# Mutating a minibinder against a putative pre-16S rRNA nuclease

The target is a putative pre-16S rRNA nuclease from Bacillota. Its binding site is mostly helical, with contributions from loops and a short stretch of strand.

Target sequence: MRILGIDYGDARVGVAVSDALGFMAQGVKTIKNTGIKQLLNELNEVLTEYKPEKIVIGLPKNMDGTEGFRAEATYKFANKLKTIYEGEIIFWDERLSSVGAARYLNETNTRGKKRKNVLDTVAACIILEGYLNKNN

Starting binder, 63 residues: SELQRMQKRAMDAFFDLVKKYGGDDPRIISEFERILRRRGVSEAFLDAMLRIARLYLRVLAAQ

Folding the sequences together gives this model.
């Protein structure tokens, strides 16, 4: 049983996958987002490789808990994703302190390429493991 | 923002510990927690930073 985690962003999309038993997340890649057609093509390669039974997408909220344009963009992305994926798509309410921190560190990484490579998918892992810990 | 500066300062301390101990060493997490508690951070902030640190070390070890 594999579950895919997605950290959707306007510029970058982080991807993580669960192990076969659904206990832990592992980073897959970060996809540079240059448009929905390109993004879906690259995601289709990931879906073909892992054949996940579920996709968990982080749902960003404003600091006050309201949904803004980022949540709206995430919903629009998910609707397009349904054109290439027939399985269950679940939105996971992000915890602002950990997911936001990981995104900030990834986007502003001022230290060497090694740290950036490791950090690229940590936010997607946080989203996916949050789901796994509560629902598996 | 002030939160982002706190996060950066915390992660700088964490990366210094990774450099000091060389990766997969349980002292990295225990000393990181001790540093943050000494700084008087909230439990929510501490939990978030420790989660990021543990995931970082796990991804690093998988490379």

Every structure and outcome here is computed, with no experimental confirmation. Each step mutates the parent, meaning the best binder so far.

## Step 1: Arg51Phe, Gln63Ile

Binder Arg51, in helix 3, hydrogen-bonds to the backbone of target Ile126, and the terminal Gln63 grazes target Val118. Does the binder attach better after these mutations?

Result: No, it is predicted to attach less well, so the parent stays. No reliable pose emerges to explain why.

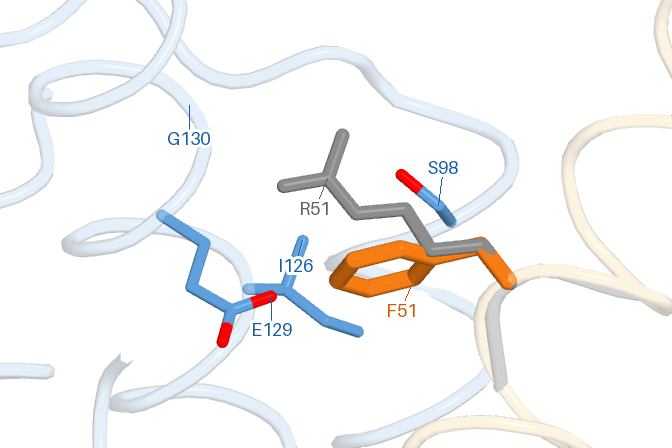
Arg51Phe laid onto the parent's pose near target Ile126 and Glu129, with the old side chain gray, the new one orange and target residues blue. Only one of the repeated predictions is pictured each time, with dashes for its possible hydrogen bonds; a bond that most other predictions lack is treated as absent in the text.

## Step 2: Val59Phe, Gln63Val

Binder Val59, in helix 3, rests on target Val118, which binder Gln63 only brushes. Is this pair an upgrade?

Result: No, a predicted downgrade. Phenylalanine may crowd the site, but the pose is too uncertain to tell.

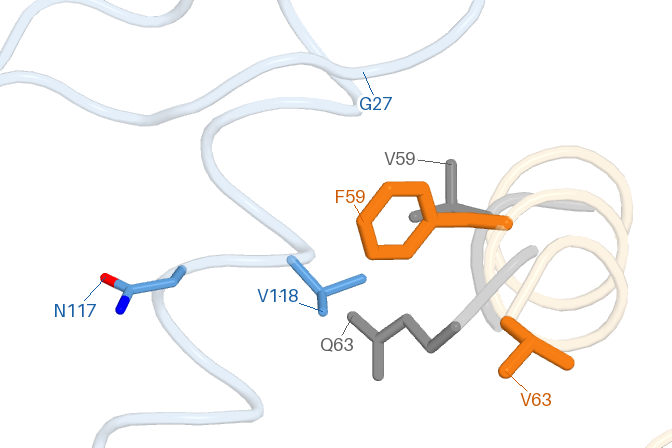
Val59Phe and Gln63Val near target Gly27, Asn117 and Val118.

## Step 3: Ala48Met, Arg58Lys

In binder helix 3, Ala48 touches target Ser98. Arg58 meets target Met24, hydrogen-bonds to the Ala25 backbone and forms a salt bridge with Glu129. Do these mutations improve or spoil binding?

Result: They improve predicted binding, giving a new parent. Met48 reaches target Ala101 as well as Ser98, while Lys58 keeps only the backbone bond. Methionine's extra coverage may outweigh the lost contacts, though neither mutation is tested alone.

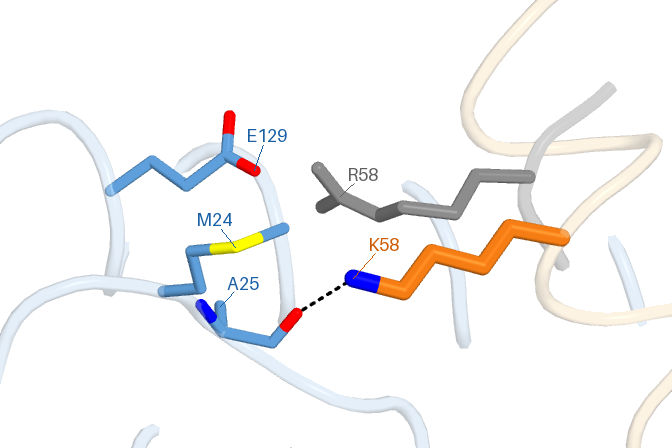
Arg58Lys near target Met24, Ala25 and Glu129.

## Step 4: Lys58Arg, Leu60Glu

Binder Lys58 bonds to the backbone of target Ala25, and nearby Leu60 skims target Lys114 and Val118. What does this pair do to affinity?

Result: It reduces predicted affinity. Arg58 regains target Met24 and Glu129 without the backbone bond, and Glu60 touches target Lys114. Binder Arg51 and Leu55 lose their contacts with Glu129, which may contribute.

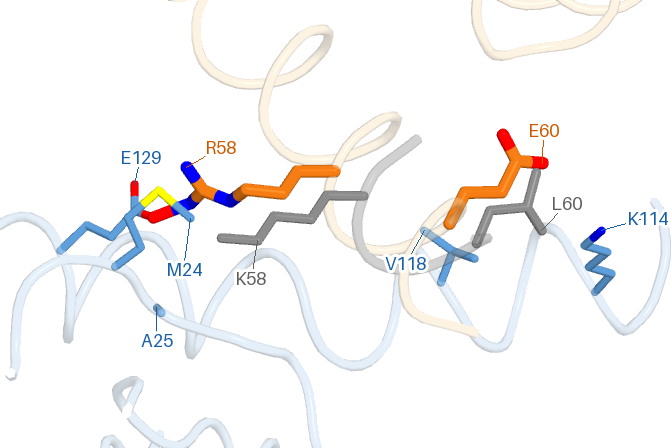
Lys58Arg and Leu60Glu near target Met24, Lys114 and Glu129.

## Step 5: Gln7Tyr, Met11Gln

In binder helix 1, Gln7 lies against target Ala101 and Met11 against target Leu105. Are these mutations worth making?

Result: Probably not; binding is predicted to fall sharply. Tyr7 adds target Tyr104 and Leu105, and Gln11 hydrogen-bonds to target Thr110. These gains do not explain the fall, though a polar amide may suit Leu105 poorly.

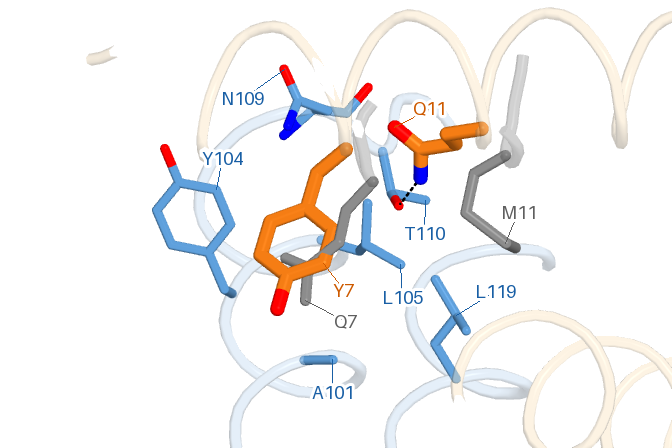
Gln7Tyr and Met11Gln near target Ala101, Tyr104, Leu105 and Thr110.

## Step 6: Phe15Leu, Arg51Leu, Tyr56Phe, Lys58Arg

Binder Phe15, in helix 1, touches target Arg115. In helix 3, Arg51 pairs with target Glu129, Tyr56 covers target Val118 and Leu119, and Lys58 bonds to target Ala25. What is the expected outcome?

Result: Probably much diminished binding. With no dependable pose, the cause remains open.

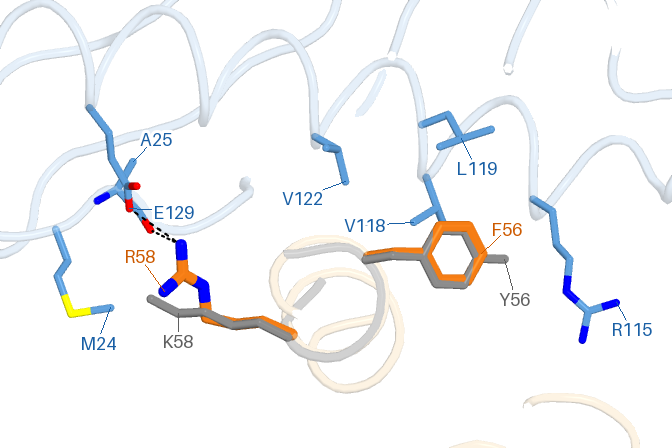
Tyr56Phe and Lys58Arg near target Ala25, Val118, Leu119 and Glu129.

## Step 7: Lys19Asp, Arg51Leu, Lys58Arg, Leu60Glu

Binder Lys19, in helix 1, has no regular partner. Arg51 pairs with target Glu129, Lys58 bonds to target Ala25, and Leu60 skims target Lys114 and Val118. Does the mutated binder attach better?

Result: Yes, it is predicted to attach better and becomes the parent. Asp19 forms salt bridges with target Arg111 and Arg115. Leu51 touches target Ile126, Glu60 touches target Val118, and Arg58 recovers its starting contacts. Only Lys19Asp and Arg51Leu separate this variant from step 4, so that pair makes the difference, plausibly by turning a positive charge negative beside the target's arginines.

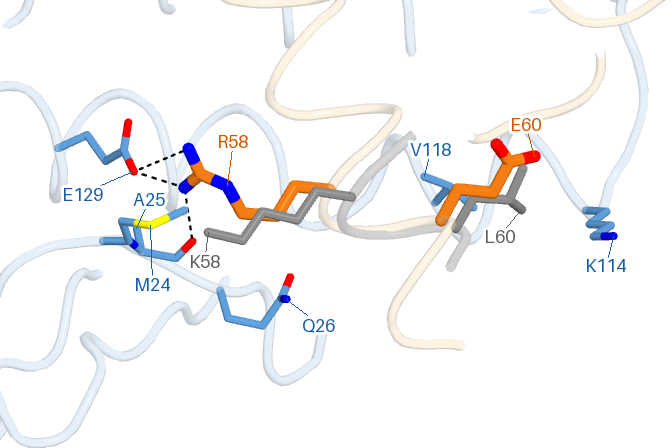
Lys58Arg and Leu60Glu near target Met24, Ala25, Val118 and Glu129.

## Step 8: Leu51Phe, Glu60Lys

Binder Leu51 sits on target Ile126, and Glu60 on target Val118. Is this pair an upgrade?

Result: No, a large predicted downgrade. Both positions keep their partners, but binder Asp12 loses a hydrogen bond to target Arg111. The ring may fit awkwardly, or lysine may be repelled by nearby target Lys114.

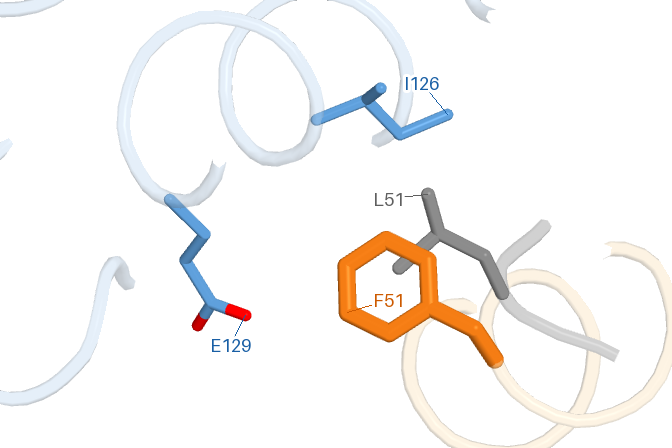
Leu51Phe near target Ile126 and Glu129.

## Step 9: Gln7Phe, Arg58Asn

Binder Gln7 touches target Ala101, while Arg58 spans target Met24, Ala25 and Glu129. Do these mutations improve or spoil binding?

Result: They badly spoil predicted binding. Phe7 adds target Leu105, but Asn58 holds no lasting contact, probably being too short and lacking the charge for Glu129.

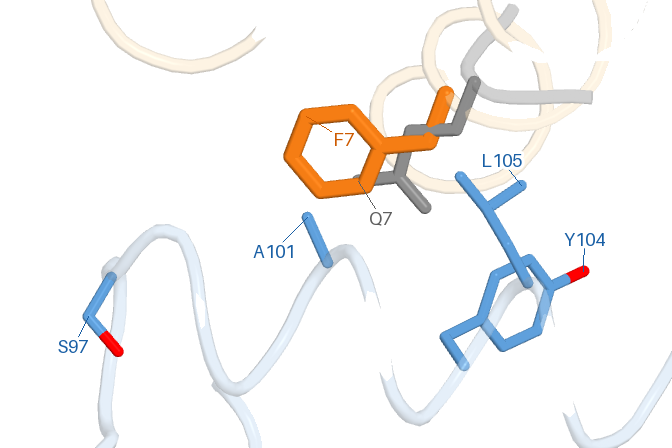
Gln7Phe near target Ala101, Tyr104 and Leu105.

## Step 10: Leu55Arg, Glu60Leu

Binder Leu55, in helix 3, nestles against target Val122, Cys125 and Ile126, and Glu60 meets target Val118. What does this pair do to affinity?

Result: It greatly reduces modelled affinity. Leu60 keeps its partner, while Arg55 leaves the hydrophobic patch for a salt bridge with target Glu129, likely a poor trade. Binder Arg58 also loses its backbone bond to target Ala25.

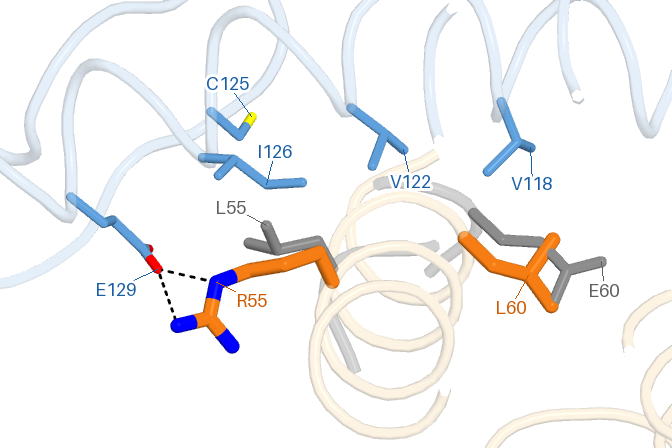
Leu55Arg and Glu60Leu near target Val118, Val122, Ile126 and Glu129.

## Step 11: Val18Glu, Leu51Gly

Binder Val18, in helix 1, just reaches target Arg115, and Leu51 rests on target Ile126. Are these mutations worth making?

Result: Probably, yes. A gain in binding is predicted, and both carry forward. Glu18 forms a salt bridge with target Arg115, and binder Phe15 gains a backbone hydrogen bond to it. This may outweigh the contact that Gly51 gives up.

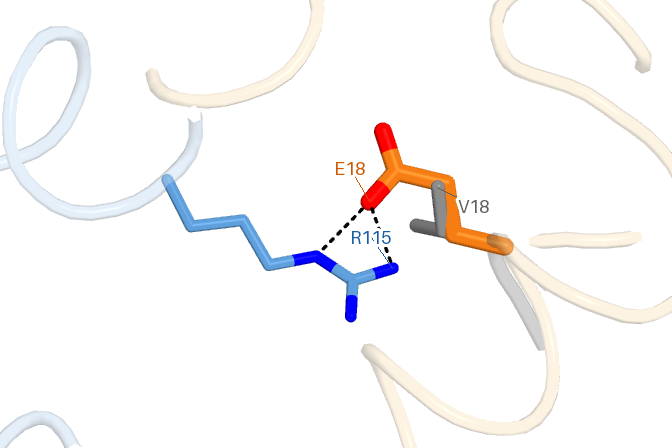
Val18Glu near target Arg115.

## Step 12: Asp12Glu, Asp19Leu

In binder helix 1, Asp12 holds target Arg111 by a salt bridge and a backbone hydrogen bond, and Asp19 pairs with target Arg111 and Arg115. What is the expected outcome?

Result: Probably much diminished binding. Glu12 preserves its interactions, whereas Leu19 merely brushes target Arg115, making the lost salt bridges the likelier cause.

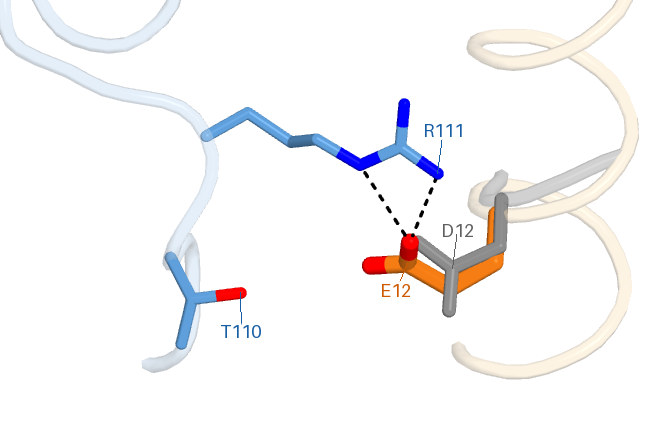
Asp12Glu near target Thr110 and Arg111.

## Step 13: Gln4Met, Ile52Phe

Binder Gln4, in helix 1, touches target Tyr104, and Ile52, in helix 3, touches target Ser98 and Leu105. Does the mutated binder attach better?

Result: No, it is predicted to attach far less well. Met4 keeps its partner, and Phe52 meets target Ala102, Leu105, Leu119, Val122 and Ile126. Binder Lys8, Tyr56 and Ala62 each lose an interaction, suggesting that the ring shifts the fit.

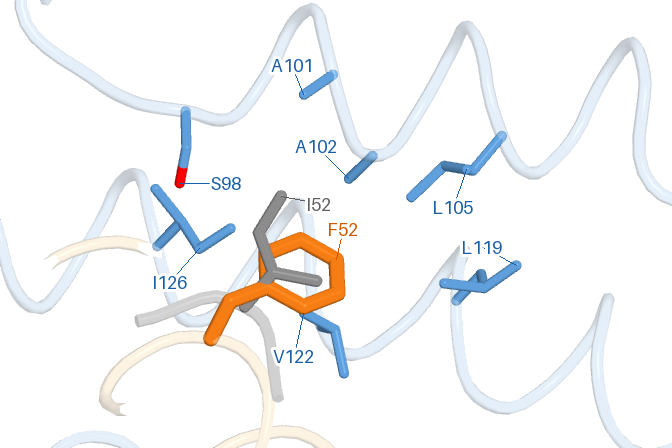
Ile52Phe near target Ser98, Leu105, Leu119 and Val122.

## Step 14: Phe15Leu, Tyr56Phe

Binder Phe15 lies against target Arg111 and Arg115, and Tyr56 against target Arg115, Val118 and Leu119. Is this pair an upgrade?

Result: No, a steep predicted downgrade. Both keep their neighbours, but position 15 loses its backbone bond to target Arg115, and binder Lys8 its bond to target Thr108. Aromatic rings pair well with arginine, so Phe15's ring may matter, as may the tyrosine hydroxyl.

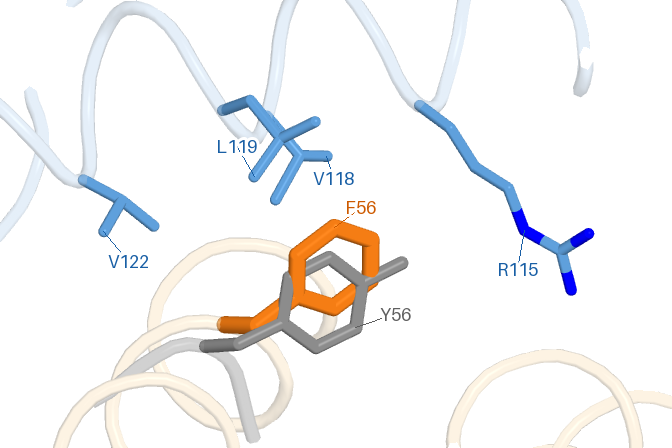
Tyr56Phe near target Arg115, Val118 and Leu119.

## Step 15: Gln4Trp, Phe15Gln, Leu55Lys, Glu60Trp

Binder Gln4 meets target Tyr104, Phe15 the target's arginines, Leu55 its hydrophobic patch and Glu60 its Val118. Do these mutations improve or spoil binding?

Result: They severely spoil predicted binding. Trp60 adds target Lys114 and Arg115, but Trp4 disengages, Gln15 keeps only target Arg111, and Lys55 trades target Val122 and Cys125 for Glu129. Lost nonpolar packing probably contributes.

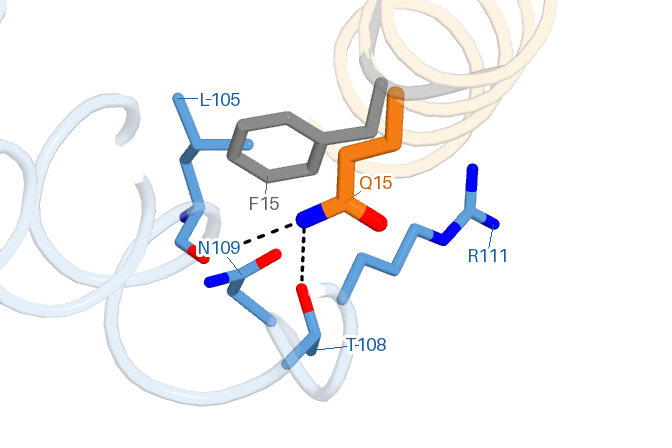
Phe15Gln near target Leu105 and Arg111, with the parent laid onto the new pose.

## Step 16: Gln7Ala, Asp16Glu, Glu18Lys, Tyr56Ala

Binder Gln7 touches target Ala101, while Asp16 and Glu18, also in helix 1, pair with target Arg111 and Arg115 respectively. Binder Tyr56 covers target Arg115, Val118 and Leu119. What do these mutations do to affinity?

Result: They reduce computed affinity sharply, leaving no trustworthy pose. Charge reversal at 18 and ring removal at 56 are both plausible causes.

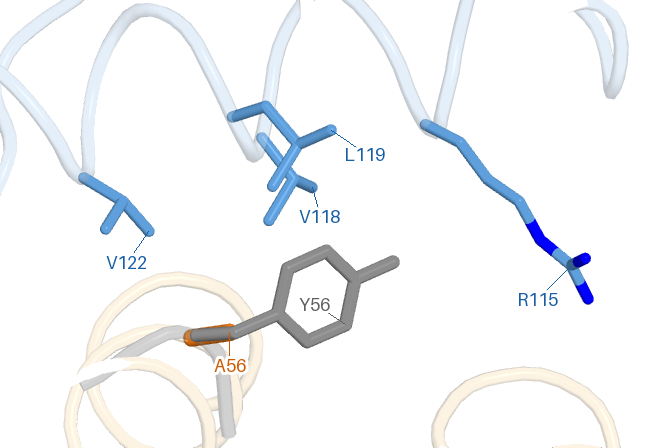
Tyr56Ala near target Arg115, Val118 and Leu119.

## Step 17: Met48Gln, Arg58Tyr, Val59Tyr, Glu60Trp

Binder Met48 touches target Ser98, and Arg58 spans target Met24, Ala25 and Glu129. Binder Val59 and Glu60 share target Val118. Are these mutations worth making?

Result: Probably not; binding is predicted to fall steeply. Tyr59 hydrogen-bonds to the target backbone at Ala25 and Gly27, and Trp60 broadens its contacts, but Gln48 and Tyr58 hardly engage. Those losses may dominate.

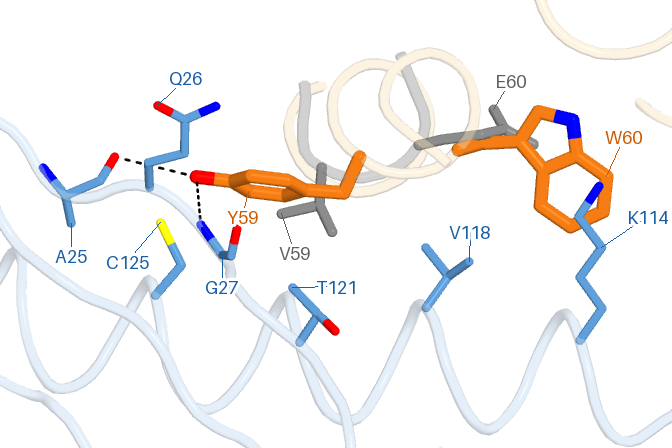
Val59Tyr and Glu60Trp near target Ala25, Gly27, Lys114 and Val118.

## Step 18: Gln4Trp, Gln7Ile, Phe15Gln, Ala62Tyr

Binder Gln4 meets target Tyr104, Gln7 target Ala101, and Phe15 the target's arginines. Ala62, late in helix 3, touches target Gln26. What is the expected outcome?

Result: Probably greatly diminished binding. The mutated positions keep their partners, so their contacts explain little, though binder Ile52 loses target Ser98 and Leu105.

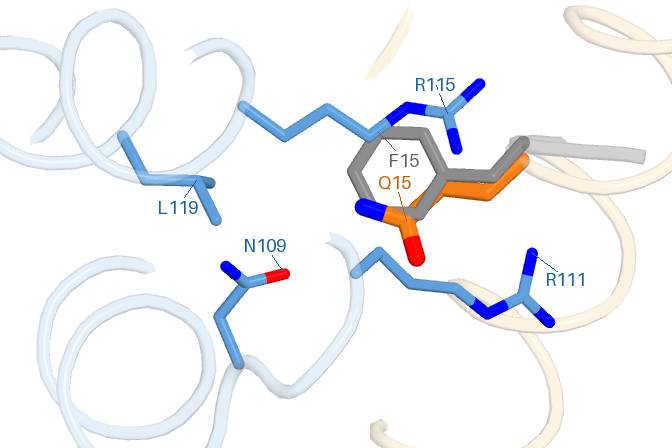
Phe15Gln near target Arg111 and Arg115.

## Step 19: Glu18Val, Ala62Glu

Binder Glu18 forms a salt bridge with target Arg115, and Ala62 rests on target Gln26. Does the mutated binder attach better?

Result: No, it is predicted to attach far less well. Glu62 adds a hydrogen bond to the backbone of target Gly27. This apparently cannot offset losing both the salt bridge and binder Phe15's backbone bond to target Arg115.

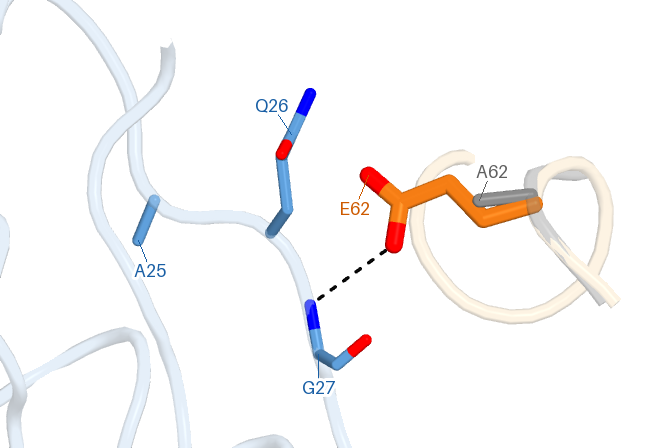
Ala62Glu near target Ala25, Gln26 and Gly27.

## What the target wants from a binder

The best design comes from step 11 and is predicted to bind far better than the start. It carries Val18Glu, Lys19Asp, Ala48Met, Arg51Gly and Leu60Glu.

Final binder: SELQRMQKRAMDAFFDLEDKYGGDDPRIISEFERILRRRGVSEAFLDMMLGIARLYLRVEAAQ

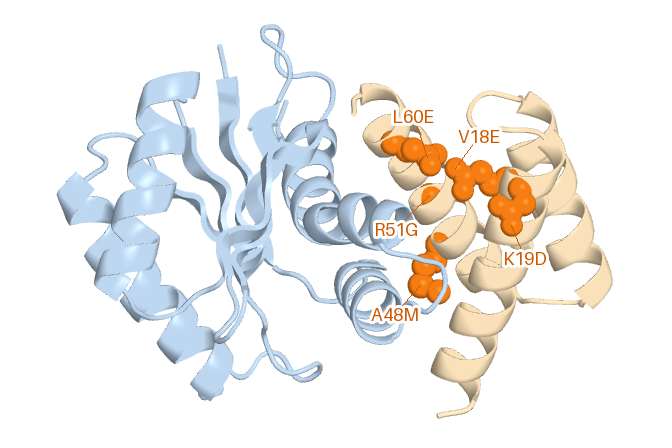
The final complex, with the target pale blue, the binder pale orange and side chains that differ from the start as orange spheres.

Because the mutations come in groups, preferences at single positions are inferences. On binder helix 1, the predictions favor acidic side chains at 12, 16, 18 and 19 around an aromatic Phe15, all facing target Arg111 and Arg115, with a nonpolar Met11 against target Leu105.

On helix 3, they favor Met48, Ile52, Leu55, Tyr56 and Val59 along the target's largely hydrophobic helical surface. Position 58 suits a long, positive side chain that reaches the backbone of target Ala25, while position 51 can do without a side chain.

The predictions argue against charge at 55, aromatic bulk at 7, 51, 52 or 59, and removing the acids at 18 and 19. Extra contacts seldom appear to compensate for disturbing the salt bridges or the hydrophobic fit.